# Side-chain changes in a minibinder for a Deinococcus barstar family protein

A tryptophan sat among the helices of the chosen site on this Deinococcus barstar family protein, with a tyrosine and several charged residues around it. The starting design was an 89-residue helical minibinder. All structures and binding effects here were computed, and only experiments could confirm them.

Target sequence: MMDFPHTDELPSGLQPAPAEPRLWAAGARLMFRELELQHVQDKDDLMQALGRDLTLPPHFGHNWDALYDVLSDPATARPEAIHLCHLEAFRTAHPKLAADLLDVLLDAQSERARSGVGLWLLT

Starting binder: SRELAEAEAERLQNERAAELFDEFLEKARFHETPLADEGREHLRQKYKRRIRRLVRDGRDVTDEDVERLAREAVAEARKEDEEYEAALQ

Backbone model:
């Protein structure tokens, strides 16, 4: 059964991806992005993947504070789902980098929830 | 070893972030803001996490940077309080 993000409940934390996450997001009227972590080997690779896969601004600074700023910017935030593809393999291969990424994603999610703009993080 | 060097670097980063956050709290004086306890805790955690990000980014966070962050936090608290009071009208 698909969740409807326009209820009174906004997401907190990571949640399992449904079998068809793109279709789920379309039914929920969410912007949908897939972040592919399969080939990320270091922070530079990760920042490039983020800029590409999440369609971040072309002058996006490749650092954690800049990542938080762009993901939580109230001027551009929209209800959005991000599918974190191959997250568990990424956590195994690069545990510190994965922890730093998730800290920023969860921080941005919490800030957006306070503004009423959900960010669904699907794993 | 590489593992020991990484653990030491993380420990030093955490210690530095904690020091900067203590300075931030002294300068921001959150206990003196008119926010409700939940709003105050939210801003406290938001800026704690921001300071941690700046340290992990390798930024040289100065006393002037901490003062700027404290002023930003107070301005944000004041804005939230004004919005809450307006909603009660």
């Amino acid at each position: 059964m698909m969740d409807f993000p326009h209820t009174d409940e906004l997401p907190s934390g990571l949640q399992p991806a449904p079998a068809e996450p793109r279709l789920w997001a379309a039914g929920a009227r969410l912007m949908f992005r897939e972040l592919e972590l399969q080939h990320v080997q270091d922070k530079d690779d990760l920042m490039q993947a983020l800029g590409r896969d999440l369609t971040l601004p072309p002058h996006f600074g490749h650092n954690w504070d800049a990542l938080y700023d762009v993901l939580s910017d109230p001027a551009t935030a929209r209800p959005e789902a991000i599918h974190l593809c191959h997250l568990e393999a990424f956590r195994t291969a690069h545990p510190k980098l994965a922890a730093d990424l998730l800290d920023v994603l969860l921080d941005a999610q919490s800030e957006r929830a306070r503004s009423g703009v959900g960010l669904w993080l699907l794993t | 070893s590489r593992e020991l060097a990484e653990a030491e670097a993380e420990r030093l980063q955490n210690e530095r972030a904690a020091e900067l956050f203590d300075e931030f709290l002294e300068k921001a004086r959150f206990h003196e803001t008119p926010l409700a306890d939940e709003g105050r805790e939210h801003l406290r955690q938001k800026y704690k996490r921001r300071i941690r990000r700046l340290v992990r980014d390798g930024r040289d966070v100065t006393d002037e940077d901490v003062e700027r962050l404290a002023r930003e936090a107070v301005a944000e608290a004041r804005k939230e309080d004004e919005e809450y009071e307006a909603a009660l009208q």

The binder's second helix lay across the target's Trp64 and Tyr68. The site also held the acidic Asp65, Asp100, Asp103, Asp107 and Glu111, and the basic Lys43, Lys96 and Arg114. Each design changed the binder in the running best, which at first was the starting sequence.

## Design 1: K46H

The K46H variant was predicted to bind more strongly than the running best. In the binder's second helix, Lys46 had formed a salt bridge with the target's Glu111, whereas His46 rested against the target's Tyr68. A flat imidazole ring can suit an aromatic neighbour, which may have repaid the lost charge pair.

Elsewhere, the binder's Gln13 gained a hydrogen bond to the target's Lys96, and the binder's Glu76 no longer sat near the like charge of Glu111. Either shift could have helped. K46H was carried forward.

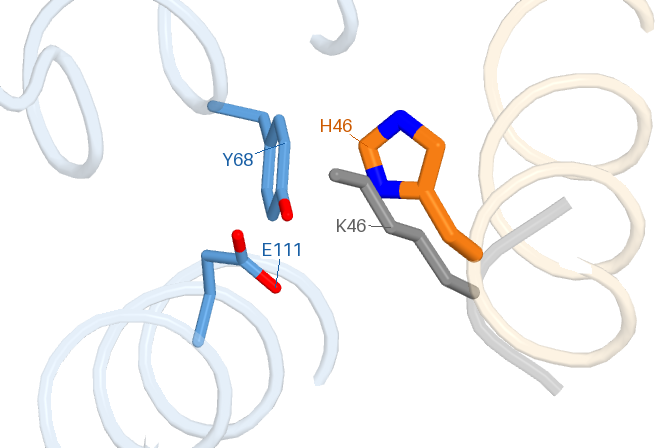
K46H with the target's Tyr68 and Glu111, showing the old side chain in gray, the new one in orange and target residues in blue. In every panel, a dashed line is a polar contact in that particular model; the text follows the consensus of the predictions, so the two can differ.

## Design 2: R49Y and R56L

Our model estimated that R49Y with R56L greatly diminished binding. In the binder's second helix, Arg49 had paired with the target's Asp107, and Arg56 with its Asp100 and Asp103. The variant could not be placed reliably on the target. Removing positive charge opposite these aspartates was a plausible cause, as was the tyrosine's bulk, but the changes could not be judged separately. Neither was kept.

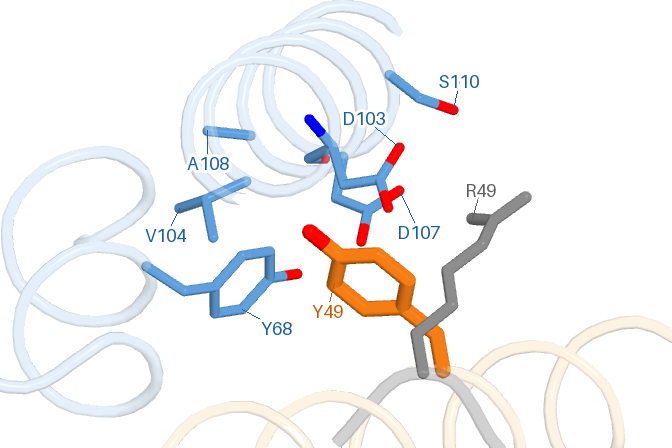
R49Y, overlaid on the earlier design's pose, near the target's Tyr68, Asp103, Val104 and Asp107.

## Design 3: R50P and D57Q

With R50P and D57Q, binding was expected to fall far below the running best. The binder's Arg50 had made a salt bridge with the target's Asp65. Further along the second helix, Asp57 had paired with the target's Lys43, touched Asn63 and Trp64, and hydrogen-bonded to the backbone of Trp64 and Asp65.

No dependable binding arrangement emerged. Proline tends to disrupt helices and glutamine lacks aspartate's charge, so either could have been responsible. Both were dropped.

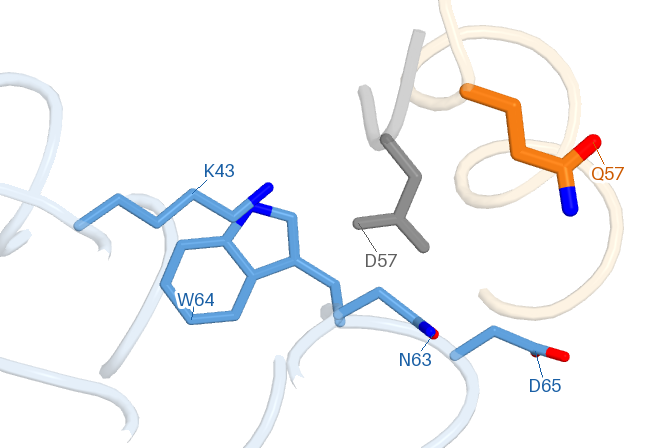
D57Q, superposed on the earlier design's pose, with the target's Lys43, Asn63, Trp64 and Asp65.

## Design 4: E6V

Against the running best, E6V came out far worse in predicted binding. Glu6, in the binder's first helix, had only grazed the target's Lys96, and Val6 made no lasting contact. The binder also lost Gln13's hydrogen bond to Lys96, Arg49's salt bridge with the target's Asp107, and Arg53's packing against its Asp65.

The faint original contact did not explain so large an effect. Valine is uncharged and less suited to helices, so it may have shifted how the binder sat. Glu6 stayed.

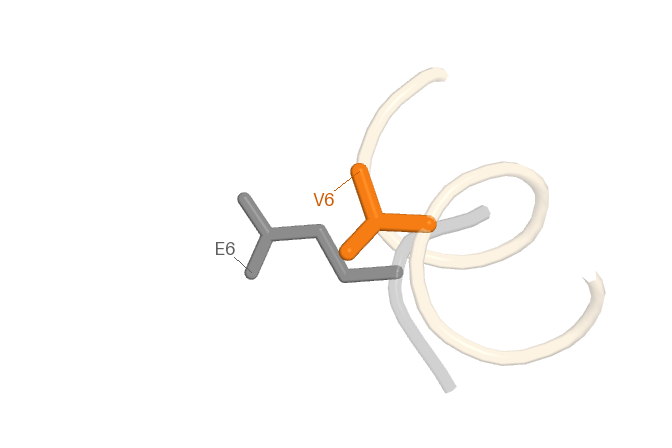
E6V, with the old binder laid onto the new pose and no target residue close enough to draw.

## Design 5: R50Q

Following R50Q, modelled binding was sharply reduced. The binder's Arg50 had formed a salt bridge with the target's Asp65, and with glutamine there the position of the whole binder became uncertain. Glutamine can donate hydrogen bonds but is neutral, so this single change suggested that Asp65 needed a positive partner. It was set aside.

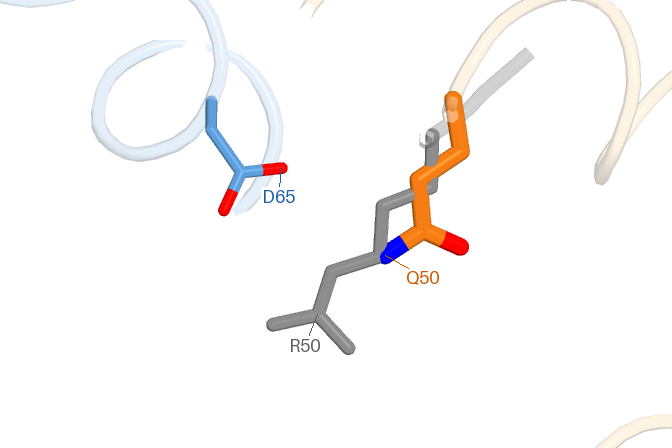
R50Q beside the target's Asp65.

## Design 6: H42D and R50K

What H42D and R50K did to predicted binding was weaken it severely. His42, in the binder's second helix, had hydrogen-bonded to the target's Glu111 and Arg114 and leaned against the latter. The variant yielded no trustworthy complex.

Lysine preserved the positive charge facing the target's Asp65, while aspartate removed a ring and could have repelled Glu111. That made H42D the likelier culprit, although it was not isolated. The pair was discarded.

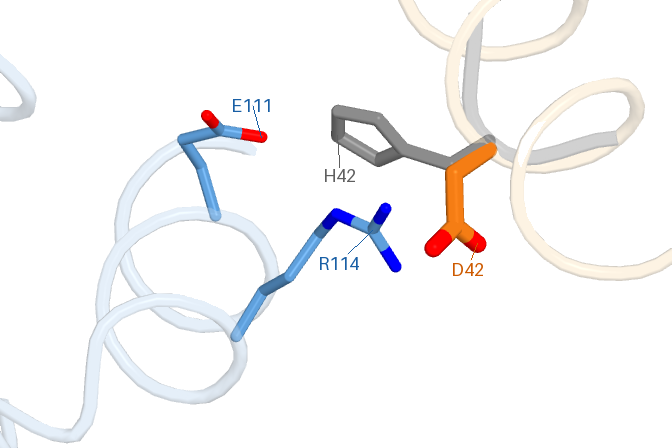
H42D, overlaid on the earlier design's pose, with the target's Glu111 and Arg114.

## Design 7: R52L and R53W

The R52L and R53W variant was predicted to bind far more weakly than the running best. The binder's Arg52 had paired with the target's Asp103. Arg53, mid-interface on the second helix, had lain against the target's Trp64, Asp65, Tyr68 and Val104 while forming salt bridges with Asp65 and Asp107.

The model found no convincing placement. Arginine offers both a long packing surface and a charged tip, and a rigid, neutral tryptophan may have fitted this mixed patch poorly. Losing Arg52 could also have mattered. Both arginines were retained.

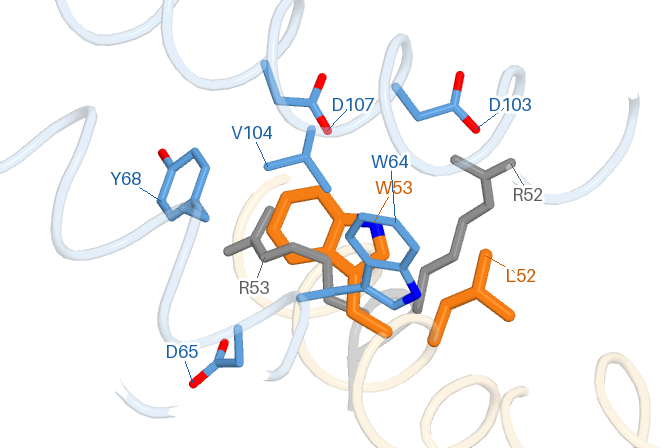
R53W and R52L with the target's Trp64, Asp65, Tyr68, Asp103, Val104 and Asp107.

## Design 8: Q13N

Our model estimated that Q13N cut binding substantially. Gln13 had reached from the binder's first helix to hydrogen-bond with the target's Lys96, but Asn13 held no steady contact. Asparagine carries the same amide on a shorter chain and probably fell short. The binder's Arg56 also ceased to lie near the like charge of Lys96, with no net benefit. The change was not kept.

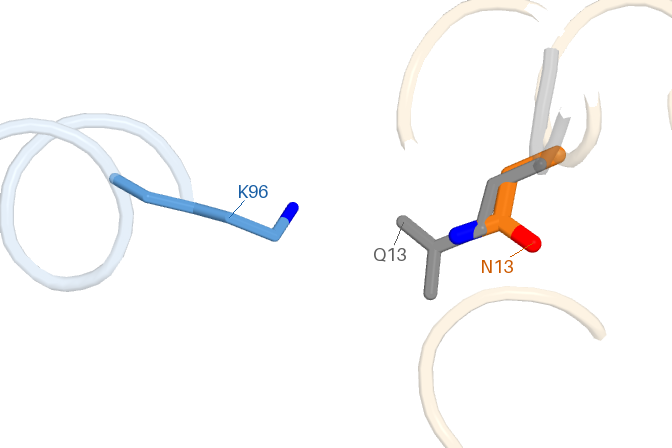
Q13N near the target's Lys96.

## Design 9: R56G

Once R56G was introduced, binding was expected to decrease steeply. The binder's Arg56 had bridged the target's Asp100 and Asp103, though it also lay near the positive Lys96. The glycine variant had no well-defined position on the target. The salt bridges apparently outweighed that repulsion, and glycine may also have loosened the helix. Arg56 remained.

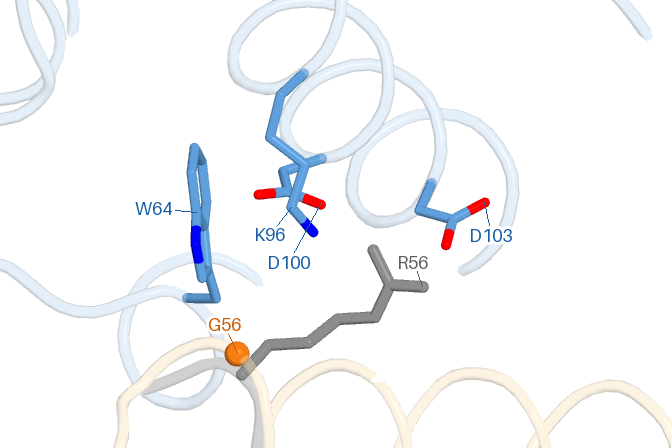
R56G with the target's Trp64, Lys96, Asp100 and Asp103.

## Design 10: G39Y and D57Q

Relative to the running best, G39Y with D57Q was computed to be much worse. Gly39, in the binder's second helix, had made no consistent target contact, whereas Asp57 had engaged the target's Lys43 and the backbone of Trp64 and Asp65. The variant could not be docked with confidence. Losing Asp57 seemed the more direct explanation, but the tyrosine's effect was unknown. Both changes were left behind.

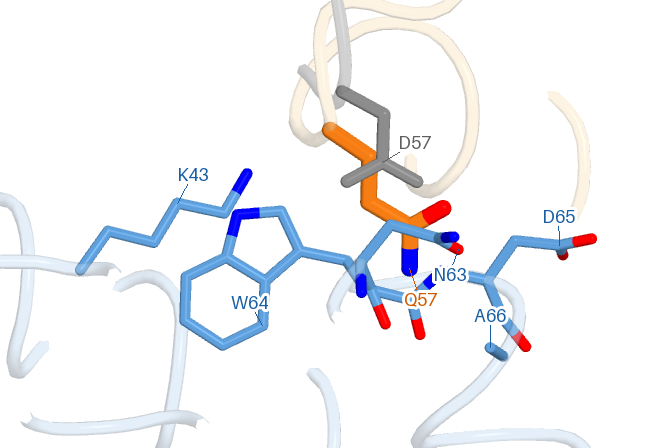
D57Q, placed on the earlier design's pose, with the target's Lys43, Asn63, Trp64, Asp65 and Ala66.

## Design 11: Q13E

Following Q13E, predicted binding was enhanced. The binder's hydrogen bond from Gln13 to the target's Lys96 became a salt bridge from Glu13. Glutamate kept the reach that asparagine had lacked and added a complementary charge, which likely explained the gain, even though the binder's His42 lost its hydrogen bond to the target's Glu111. Q13E joined K46H in the running best.

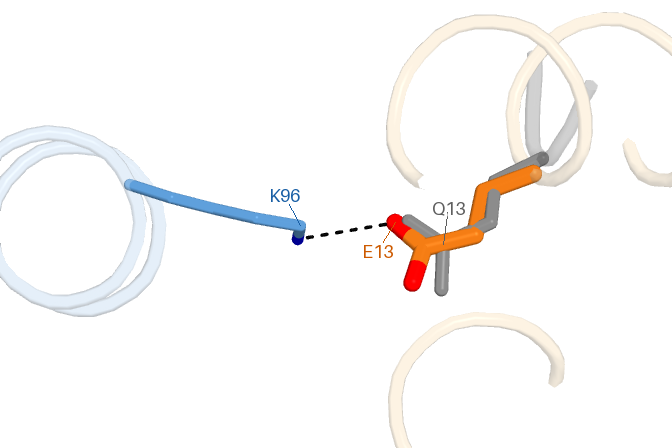
Q13E with the target's Lys96.

## Design 12: D57Q

What D57Q alone did to modelled binding was weaken it drastically. No reliable complex replaced the one in which the binder's Asp57 had met the target's Lys43, Asn63, Trp64 and Asp65. A short carboxylate can pair with lysine while accepting hydrogen bonds from backbone amides, and the longer, neutral glutamine presumably could not do both.

This change could therefore have accounted for the losses in designs 3 and 10, without clearing its partners there. Asp57 was retained.

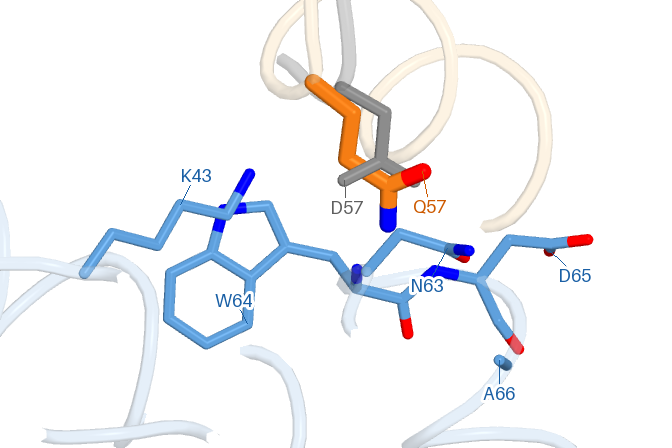
D57Q, overlaid on the earlier design's pose, among the target's Lys43, Asn63, Trp64, Asp65 and Ala66.

## Design 13: R49G and R50K

The R49G and R50K variant was predicted to bind more strongly than the running best. The binder's Gly49 only brushed the target's Asp107, giving up Arg49's salt bridge. Lys50 kept the salt bridge to the target's Asp65 and added packing against it. The binder's His42 regained its hydrogen bond to the target's Glu111, and His46 gained one to Tyr68.

The helix may have settled more snugly, but neither change could be credited alone. The result showed that Arg49 was dispensable here and strengthened the suspicion of H42D in design 6. Both changes were carried forward.

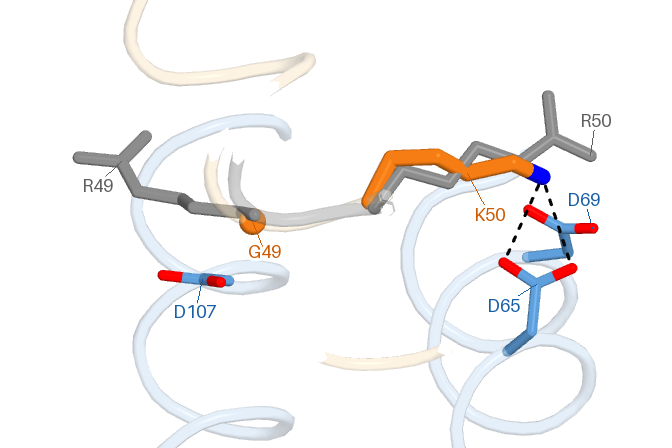
R50K and R49G with the target's Asp65, Asp69 and Asp107.

## Design 14: E6V and D57L

Our model estimated that E6V with D57L heavily diminished binding. The binder's Glu6 had by now been resting against the target's Lys96, and Asp57 had kept its bonds to the target's Lys43 and nearby backbone. The variant's placement was unreliable. Leucine offers neither charge nor side-chain hydrogen bonds, and E6V had already fared badly alone, so both may have contributed. Neither was adopted.

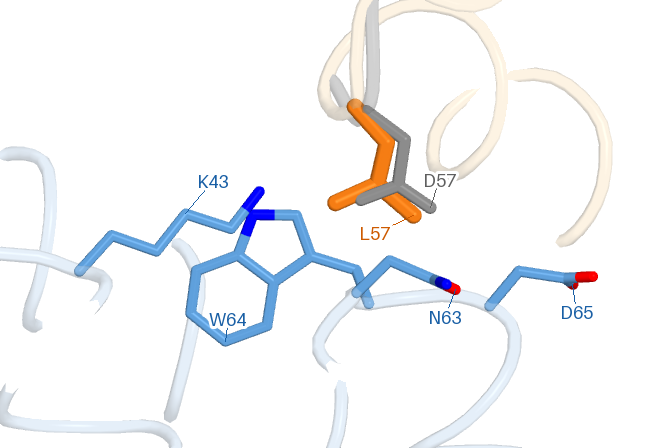
D57L, superposed on the earlier design's pose, with the target's Lys43, Asn63, Trp64 and Asp65.

## Design 15: E10Q

With E10Q, binding was expected to stay about level with the running best. Glu10, in the binder's first helix, had scarcely reached the target's Lys96. Gln10 lay against that lysine and hydrogen-bonded to the target's Asp100. The new contacts brought no clear gain, perhaps because they offset a lost attraction to Lys96. Glu10 stayed.

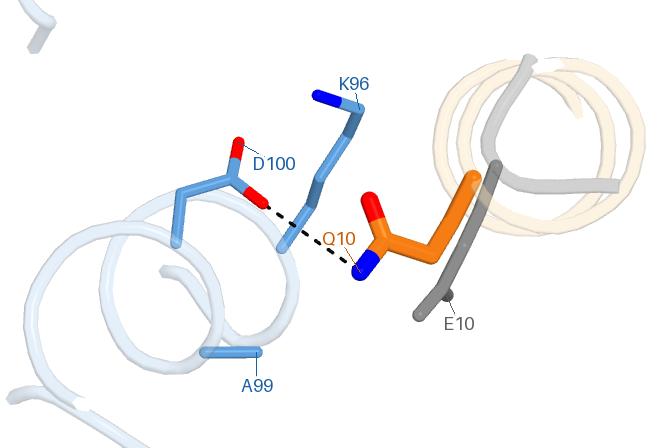
E10Q with the target's Lys96, Ala99 and Asp100.

## Design 16: R56S

Compared with the running best, R56S was worse in predicted binding. The binder's Arg56 had formed salt bridges with the target's Asp100 and Asp103, while Ser56 only skimmed its Lys43, Trp64 and Asp100. As with glycine and leucine, the missing long, positive side chain was a likely cause. The drop was milder than with R56G, though the surrounding sequence also differed. R56S was not kept.

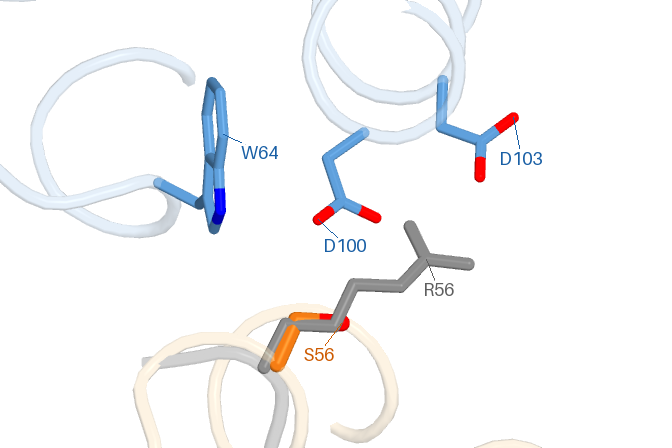
R56S with the target's Trp64, Asp100 and Asp103.

## The final design

Design 13, carrying Q13E, K46H, R49G and R50K, was the best overall. Its predicted binding was far better than the starting design's, and its interface was modelled with confidence.

Final binder: SRELAEAEAERLENERAAELFDEFLEKARFHETPLADEGREHLRQHYKGKIRRLVRDGRDVTDEDVERLAREAVAEARKEDEEYEAALQ

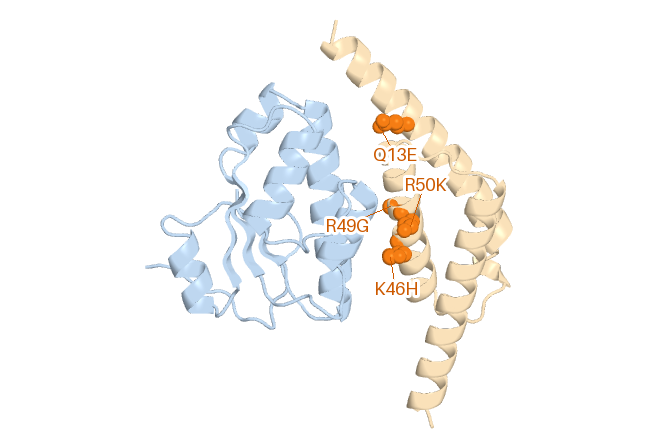
The final complex, with the target in pale blue, the binder in pale orange and side chains that differ from the start as orange spheres.

## What the predictions favored

The binder's second helix carried most of the interface. The predictions favored aspartate at 57 for the target's Lys43 and the backbone of Trp64 and Asp65, a positive residue at 50 for Asp65, and arginine at 56 for Asp100 and Asp103. Histidine at 46 suited the target's Tyr68. The binder's Arg53, spanning the aromatic patch and Asp107, and His42, meeting Glu111 and Arg114, also appeared worth keeping, although they were changed only in pairs. On the first helix, glutamates at 6 and 13 were favored opposite the target's Lys96.

The predictions argued against neutral replacements at binder positions 50, 56 and 57, a shorter side chain at 13 and valine at 6. Less certainly, they disfavored aspartate at 42 and hydrophobic replacements at 52 and 53. Salt bridges from 46 and 49 could be given up in designs that gained contacts elsewhere.